Target: ribosomal protein eL8/eL30/eS12/Gadd45 domain-containing protein from Bacillota

Target sequence: MNKFYSLLGLGMKAGYLKSGEMGCEIAIKKRKCRLLIIASDASENTKSKFIKLTRRYGTKYIIYGDKTTLGSSIGKTLISTIAVCDENFSKAIVKLL

Starting minibinder: SEELRELRRQLAIARSLLSFPAFARFAERAVEENAGDPDVVRETRQFVRAEIASGDASRPPSA

Predicted starting complex, target first:
Amino acid sequence: MNKFYSLLGLGMKAGYLKSGEMGCEIAIKKRKCRLLIIASDASENTKSKFIKLTRRYGTKYIIYGDKTTLGSSIGKTLISTIAVCDENFSKAIVKLL
Amino acid sequence: SEELRELRRQLAIARSLLSFPAFARFAERAVEENAGDPDVVRETRQFVRAEIASGDASRPPSA
């Protein structure tokens, strides 16, 4: 398994991740999200919504992976967005890119 | 088990990327979030103990 996805799986175990559009939107608006991951095959509406939202709140984002692989890495099915809600953990994830 | 092997790999990746204080806080949280899974708790704690024993010759053995 790719180290990026392995690290996401561990982040989910530690409660550092929020997934799904509603959970991610709440985390960003509460300024708890330190990095937003957007699936490359997320809809254009989802991408546009979250790029605008993250820029408004000063949240970093990346477009990486796909819905299937992001979902399976955290024990779910299809996931368009994942919010990483810990500064040090988000930096660790970025180092793998 | 396959799940425990994956957990060990995940812990090793996290340790290579985080400072030890950040890794320790992360591991403590993982134990708390998985208190109902004794294998996860034990494996995570064993990993942290091994890192302390191998990674800090300057730290005294107490406290």

Both the structures and the verdicts on whether a change strengthened, weakened or maintained binding came from computation, not measurement.

## Mutant 1: Q10->D

Q10->D, in the binder's first helix, was predicted to bind more weakly than the starting design and was dropped. Glutamine had rested against target S6 and L10, hydrogen bonding to the S6 backbone and to K13. The mutant could not be placed reliably, but the shorter, charged aspartate probably could not bridge these partners.

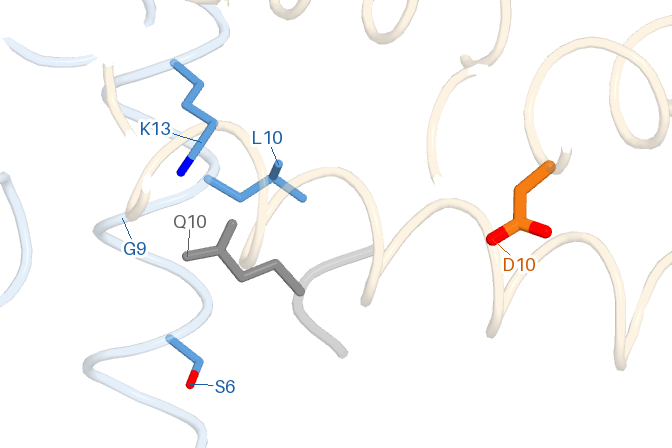
Q10->D overlaid on the earlier pose near target S6, G9, L10 and K13, with the old side chain gray, the new one orange and target residues blue. These views use one predicted model apiece and draw its polar contacts as dashes; a bond that most other predictions lack is treated as absent in the text.

## Mutant 2: A30->V

A30->V, in the second helix, was expected to enhance affinity greatly, and this mutant became the current lead. Alanine had touched only target A14, whereas valine also reached target L10. Better filling of this nonpolar patch plausibly outweighed the contacts that binder L7 and Q10 lost with target K13.

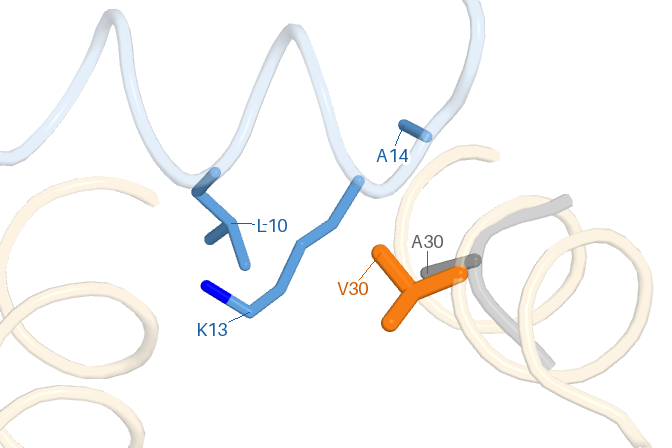
A30->V beside target L10, K13 and A14.

## Mutant 3: L18->M

The loop change L18->M was computed to be favorable and was carried forward. Leucine had lain against target N88 and A92, while methionine kept only N88 in this model. A flexible, unbranched side chain may suit the loop, but the contacts did not explain the gain.

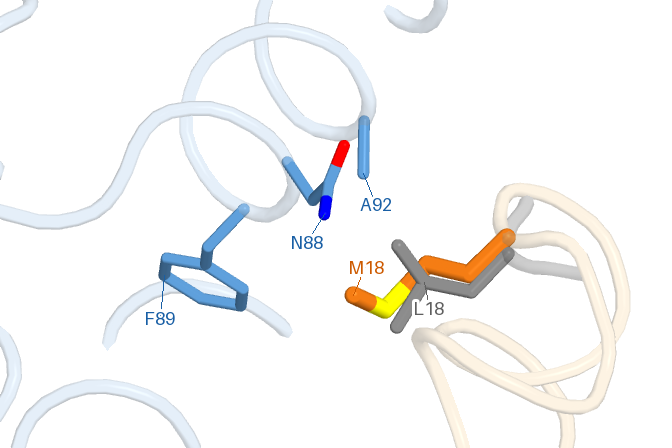
L18->M with target N88, F89 and A92.

## Mutant 4: E6->S/E33->V

Together, E6->S/E33->V were expected to reduce affinity, and neither was kept. In the first helix, serine lost the glutamate's hydrogen bond to target S6. In the second, valine only grazed target K13, A14 and G15, where glutamate had leaned on A14. Binder V30 also lost contact with target L10. The penalty could not be assigned to either change alone.

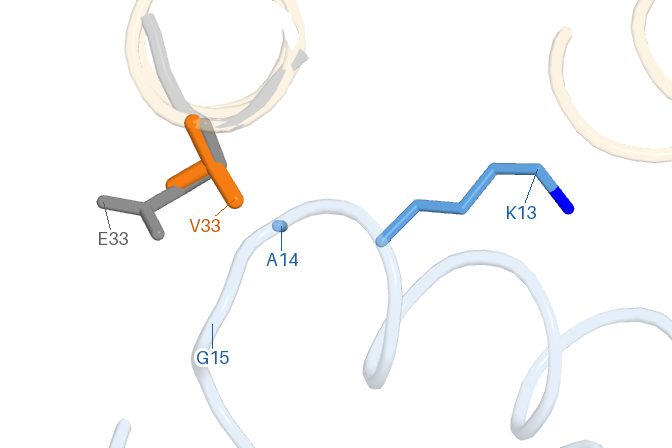
E33->V near target K13, A14 and G15.

## Mutant 5: E33->W

With E33->W, the binder was predicted to bind more weakly than the current lead. Tryptophan retained target A14 and added G15, while binder Q10 and R29 gained hydrogen bonds to target K13 and the G15 backbone, respectively. These additions left the decline unexplained, showing that a wider set of contacts need not be a better one.

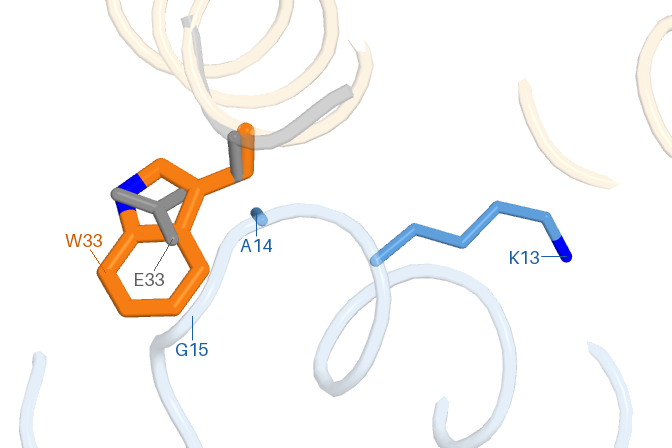
E33->W alongside target K13, A14 and G15.

## Mutant 6: E33->L

E33->L was computed to be neutral and was not adopted. Leucine met target A14 as glutamate had, and binder M18 picked up target F89. The negative charge at position 33 therefore seemed dispensable.

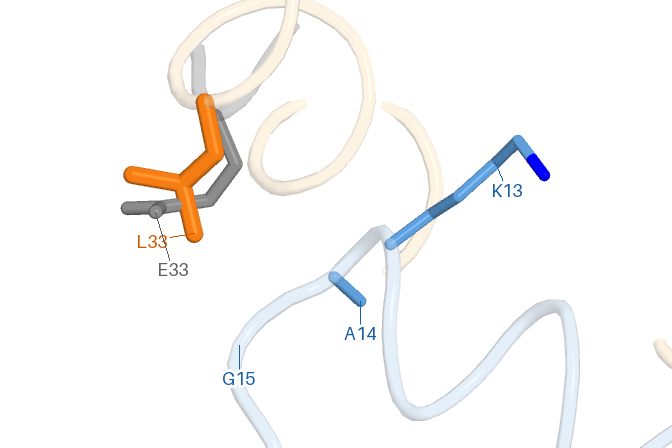
E33->L with target K13, A14 and G15.

## Mutant 7: V30->W

A large loss of affinity was predicted for V30->W, so valine stayed. It had nestled against target L10 and A14, whereas the tryptophan mutant had no dependable binding pose. Given the earlier advantage of valine over alanine, the site probably had room for a small branched group but not an indole ring.

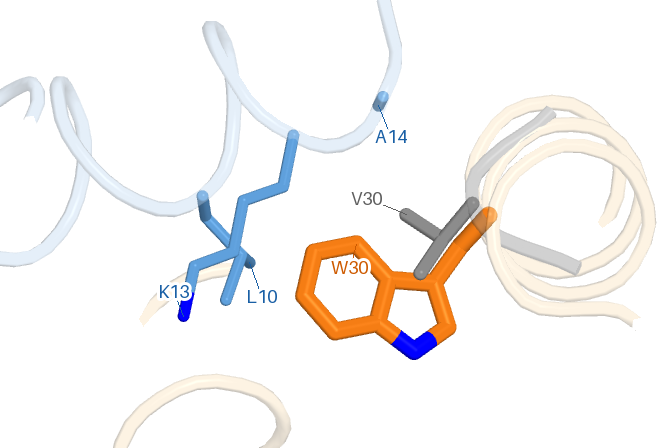
V30->W and target L10, K13 and A14.

## Mutant 8: L17->I

L17->I, at the end of the first helix, was computed to be unfavorable and was discarded. Both isomers contacted target A92, K95 and L96 and hydrogen bonded through their backbone to K95, so the contacts offered no explanation. Branching closer to the backbone may have made isoleucine a poorer fit for the helix.

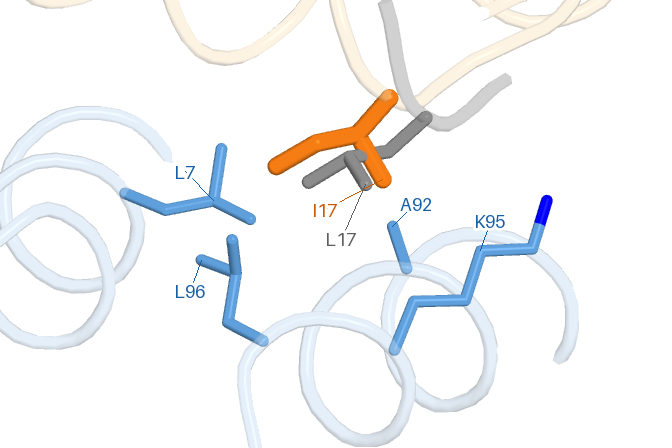
L17->I among target L7, A92, K95 and L96.

## Mutant 9: A14->G/F26->Q

Predicted binding was essentially unchanged by A14->G/F26->Q, and the current lead stood. In the first helix, glycine skimmed target L7 and L10 as alanine had. In the second, glutamine preserved the phenylalanine's contacts with target L10, A14, Y16 and F89, suggesting that an aromatic ring was not essential. Elsewhere, binder L7 and Q10 regained target K13, while Q10 lost its bond to the target S6 backbone and binder V30 parted from target L10.

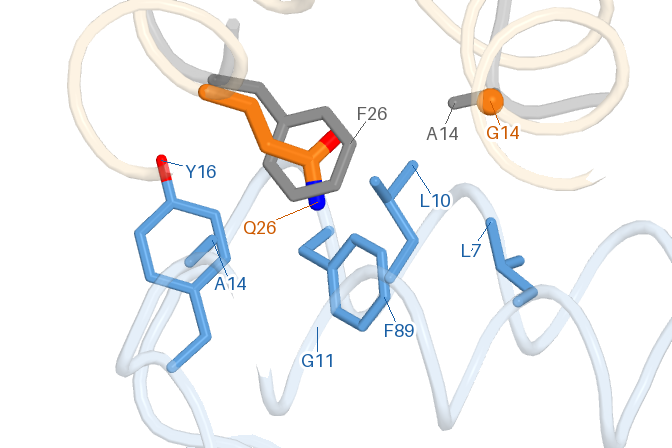
A14->G/F26->Q with target L7, L10, G11, A14, Y16 and F89.

## Mutant 10: R25->K

The second-helix change R25->K was expected to leave affinity about the same and was not retained. Arginine had only brushed target Y16 and N88, and lysine brushed Y16 alone. Exchanging one positive side chain for another at the rim probably disturbed little.

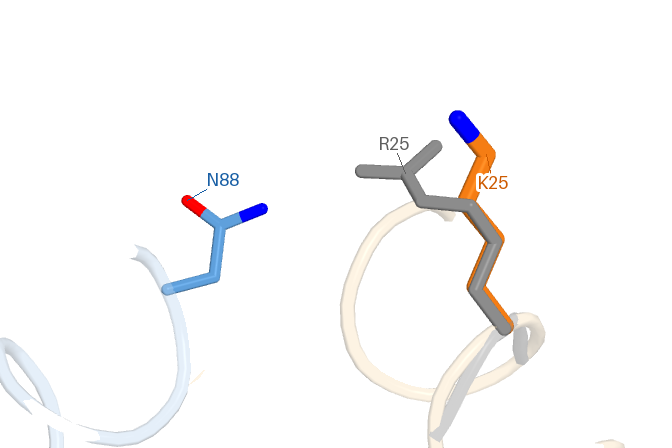
R25->K near target N88.

## Mutant 11: E33->R

The E33->R mutant was predicted to bind about as tightly as the current lead, which it did not replace. Arginine maintained the contact with target A14 and extended to G15. Tolerance of a reversed charge again implied that electrostatics mattered little here.

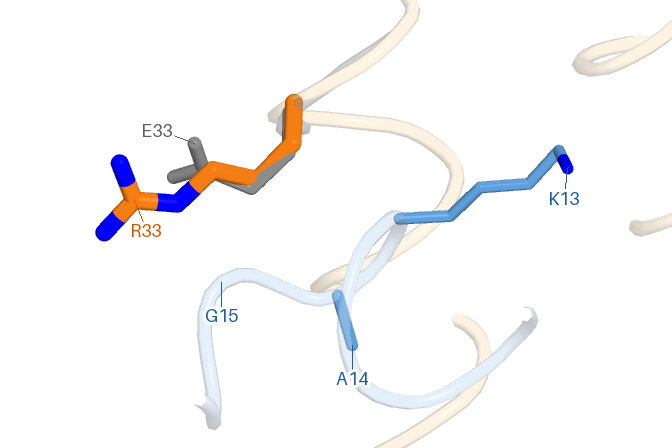
E33->R beside target K13, A14 and G15.

## Mutant 12: N34->D

N34->D, in the second helix, was computed to be strongly unfavorable and was rejected. Asparagine had hydrogen bonded to the backbone of target K13, a residue that aspartate scarcely reached. Binder E6 and Q10 also lost their hydrogen bonds to target S6, and binder I13 lost target L7. Aspartate lacks the amide's hydrogen bond donor, so it may have left a negative charge facing a backbone carbonyl.

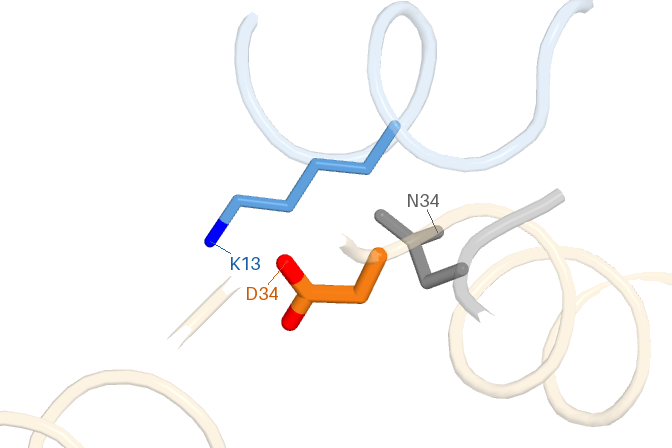
N34->D next to target K13.

## Mutant 13: I13->W

Little effect on affinity was expected from I13->W, and the current lead was unchanged. Isoleucine in this first-helix position had covered target K3 and L7, and tryptophan added S6. Binder Q10, M18 and R29 gained contacts too, while V30 lost target L10. The site apparently accommodated extra bulk without rewarding it.

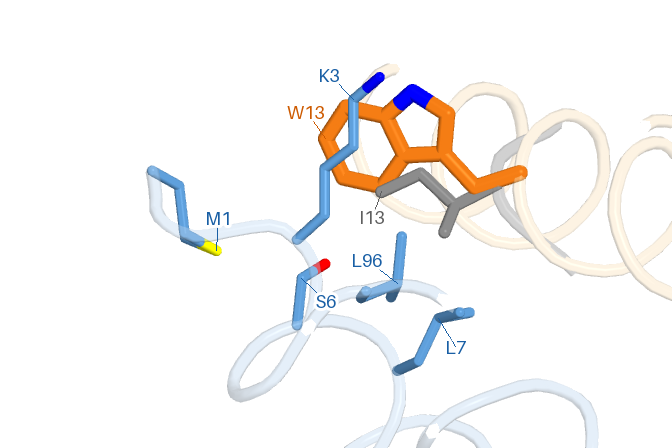
I13->W among target M1, K3, S6, L7 and L96.

## Mutant 14: F26->L/R29->I

The second-helix double mutant F26->L/R29->I was predicted to bind more tightly and became the current lead. Leucine held target L10, Y16 and F89 but gave up A14. Isoleucine stayed against target A14 and Y16, without the arginine's hydrogen bond to the A14 backbone. Binder L7 and Q10 recovered target K13 and binder M18 reached target F89, while binder V30 and E33 lost target L10 and A14, respectively. Compact aliphatic groups may have fitted this largely nonpolar surface better, although neither change was tested alone.

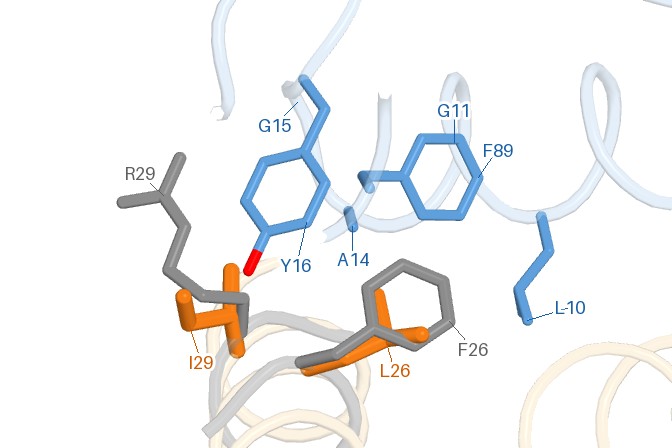
F26->L/R29->I with target L10, G11, A14, G15, Y16 and F89.

## Mutant 15: I13->V

I13->V made no appreciable difference to computed binding and was set aside. The smaller valine still met target K3 and L7. Binder L17 gained target L7, and binder Q10 traded its bond to the target S6 backbone for contact with G9. Position 13 thus appeared to accept hydrophobic residues of quite different sizes.

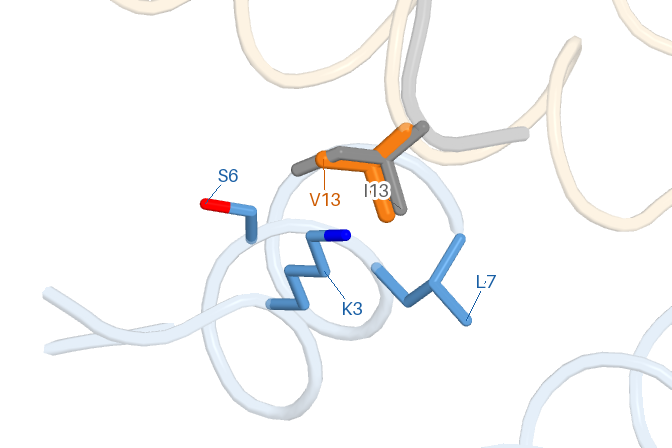
I13->V near target K3, S6 and L7.

## Mutant 16: E6->V

Affinity was expected to hold steady with E6->V, which was not taken forward. Valine made no lasting contact in place of the glutamate's hydrogen bond to target S6, and binder Q10 lost its bond to that residue's backbone. Those bonds seemed expendable here, hinting that E33->V contributed to the decline in mutant 4, though both the background and the replacement at position 6 differed.

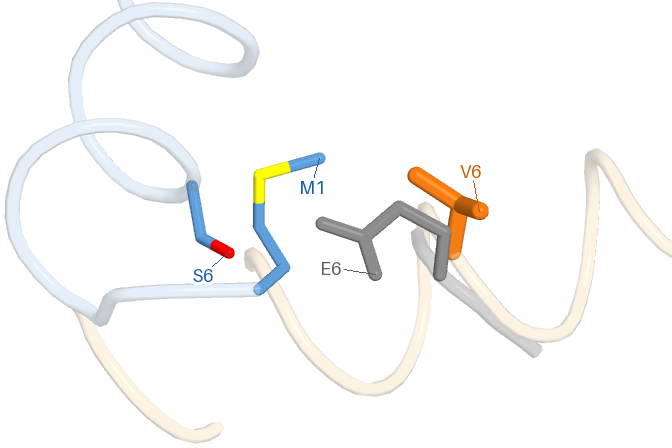
E6->V with target M1 and S6.

## Mutant 17: A14->L

A14->L was predicted to bind far more weakly and was not kept. Alanine had lightly touched target L7 and L10, whereas leucine pressed against target L7 and F89, and the binder shifted. Binder I13 reached target A92 and L96, but binder E6, L7 and R9 lost their respective contacts with target S6, K13 and M1. Since glycine had been tolerated in mutant 9, this position probably had to stay small for the helix to seat.

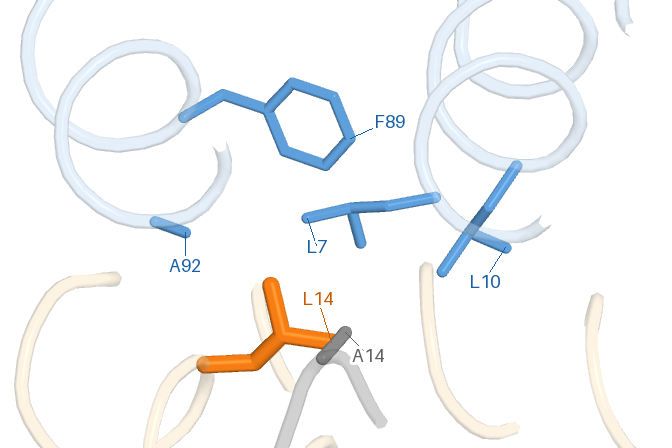
A14->L among target L7, L10, F89 and A92.

## Overall result

The best design was mutant 14, which carried L18->M/F26->L/R29->I/A30->V and was predicted to bind far more tightly than the starting design, with a confidently modelled interface.

Final sequence: SEELRELRRQLAIARSLMSFPAFARLAEIVVEENAGDPDVVRETRQFVRAEIASGDASRPPSA

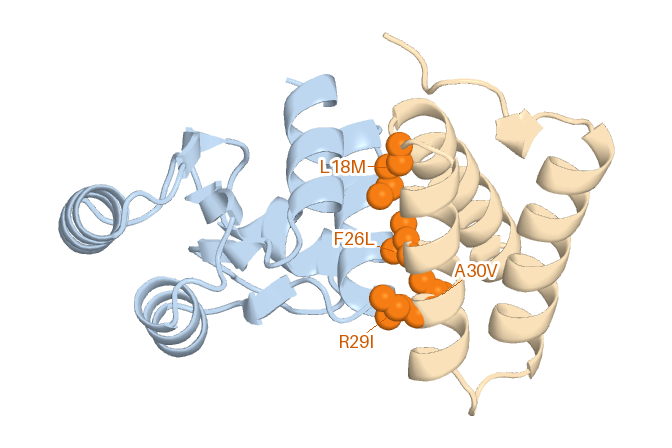
The final complex, with the target pale blue, the binder pale orange and side chains that differ from the start as orange spheres.

The predictions favored a binder that covered target L10, A14, Y16 and F89 with modestly sized aliphatic side chains: valine at position 30 and, as a pair, leucine at 26 and isoleucine at 29. Along the target stretch from N88 to L96, they preferred leucine at binder position 17 and methionine at 18. They also favored the neutral amides of binder Q10 and N34, which hydrogen bonded to target S6 and K13 in the first case and the K13 backbone in the second.

Binder positions 6, 13 and 25 were more permissive, and 33 accepted leucine or arginine. The predictions argued against aspartate at 10 or 34, isoleucine at 17, tryptophan at 30 or 33, the E6->S/E33->V pair, and a side chain as large as leucine at 14.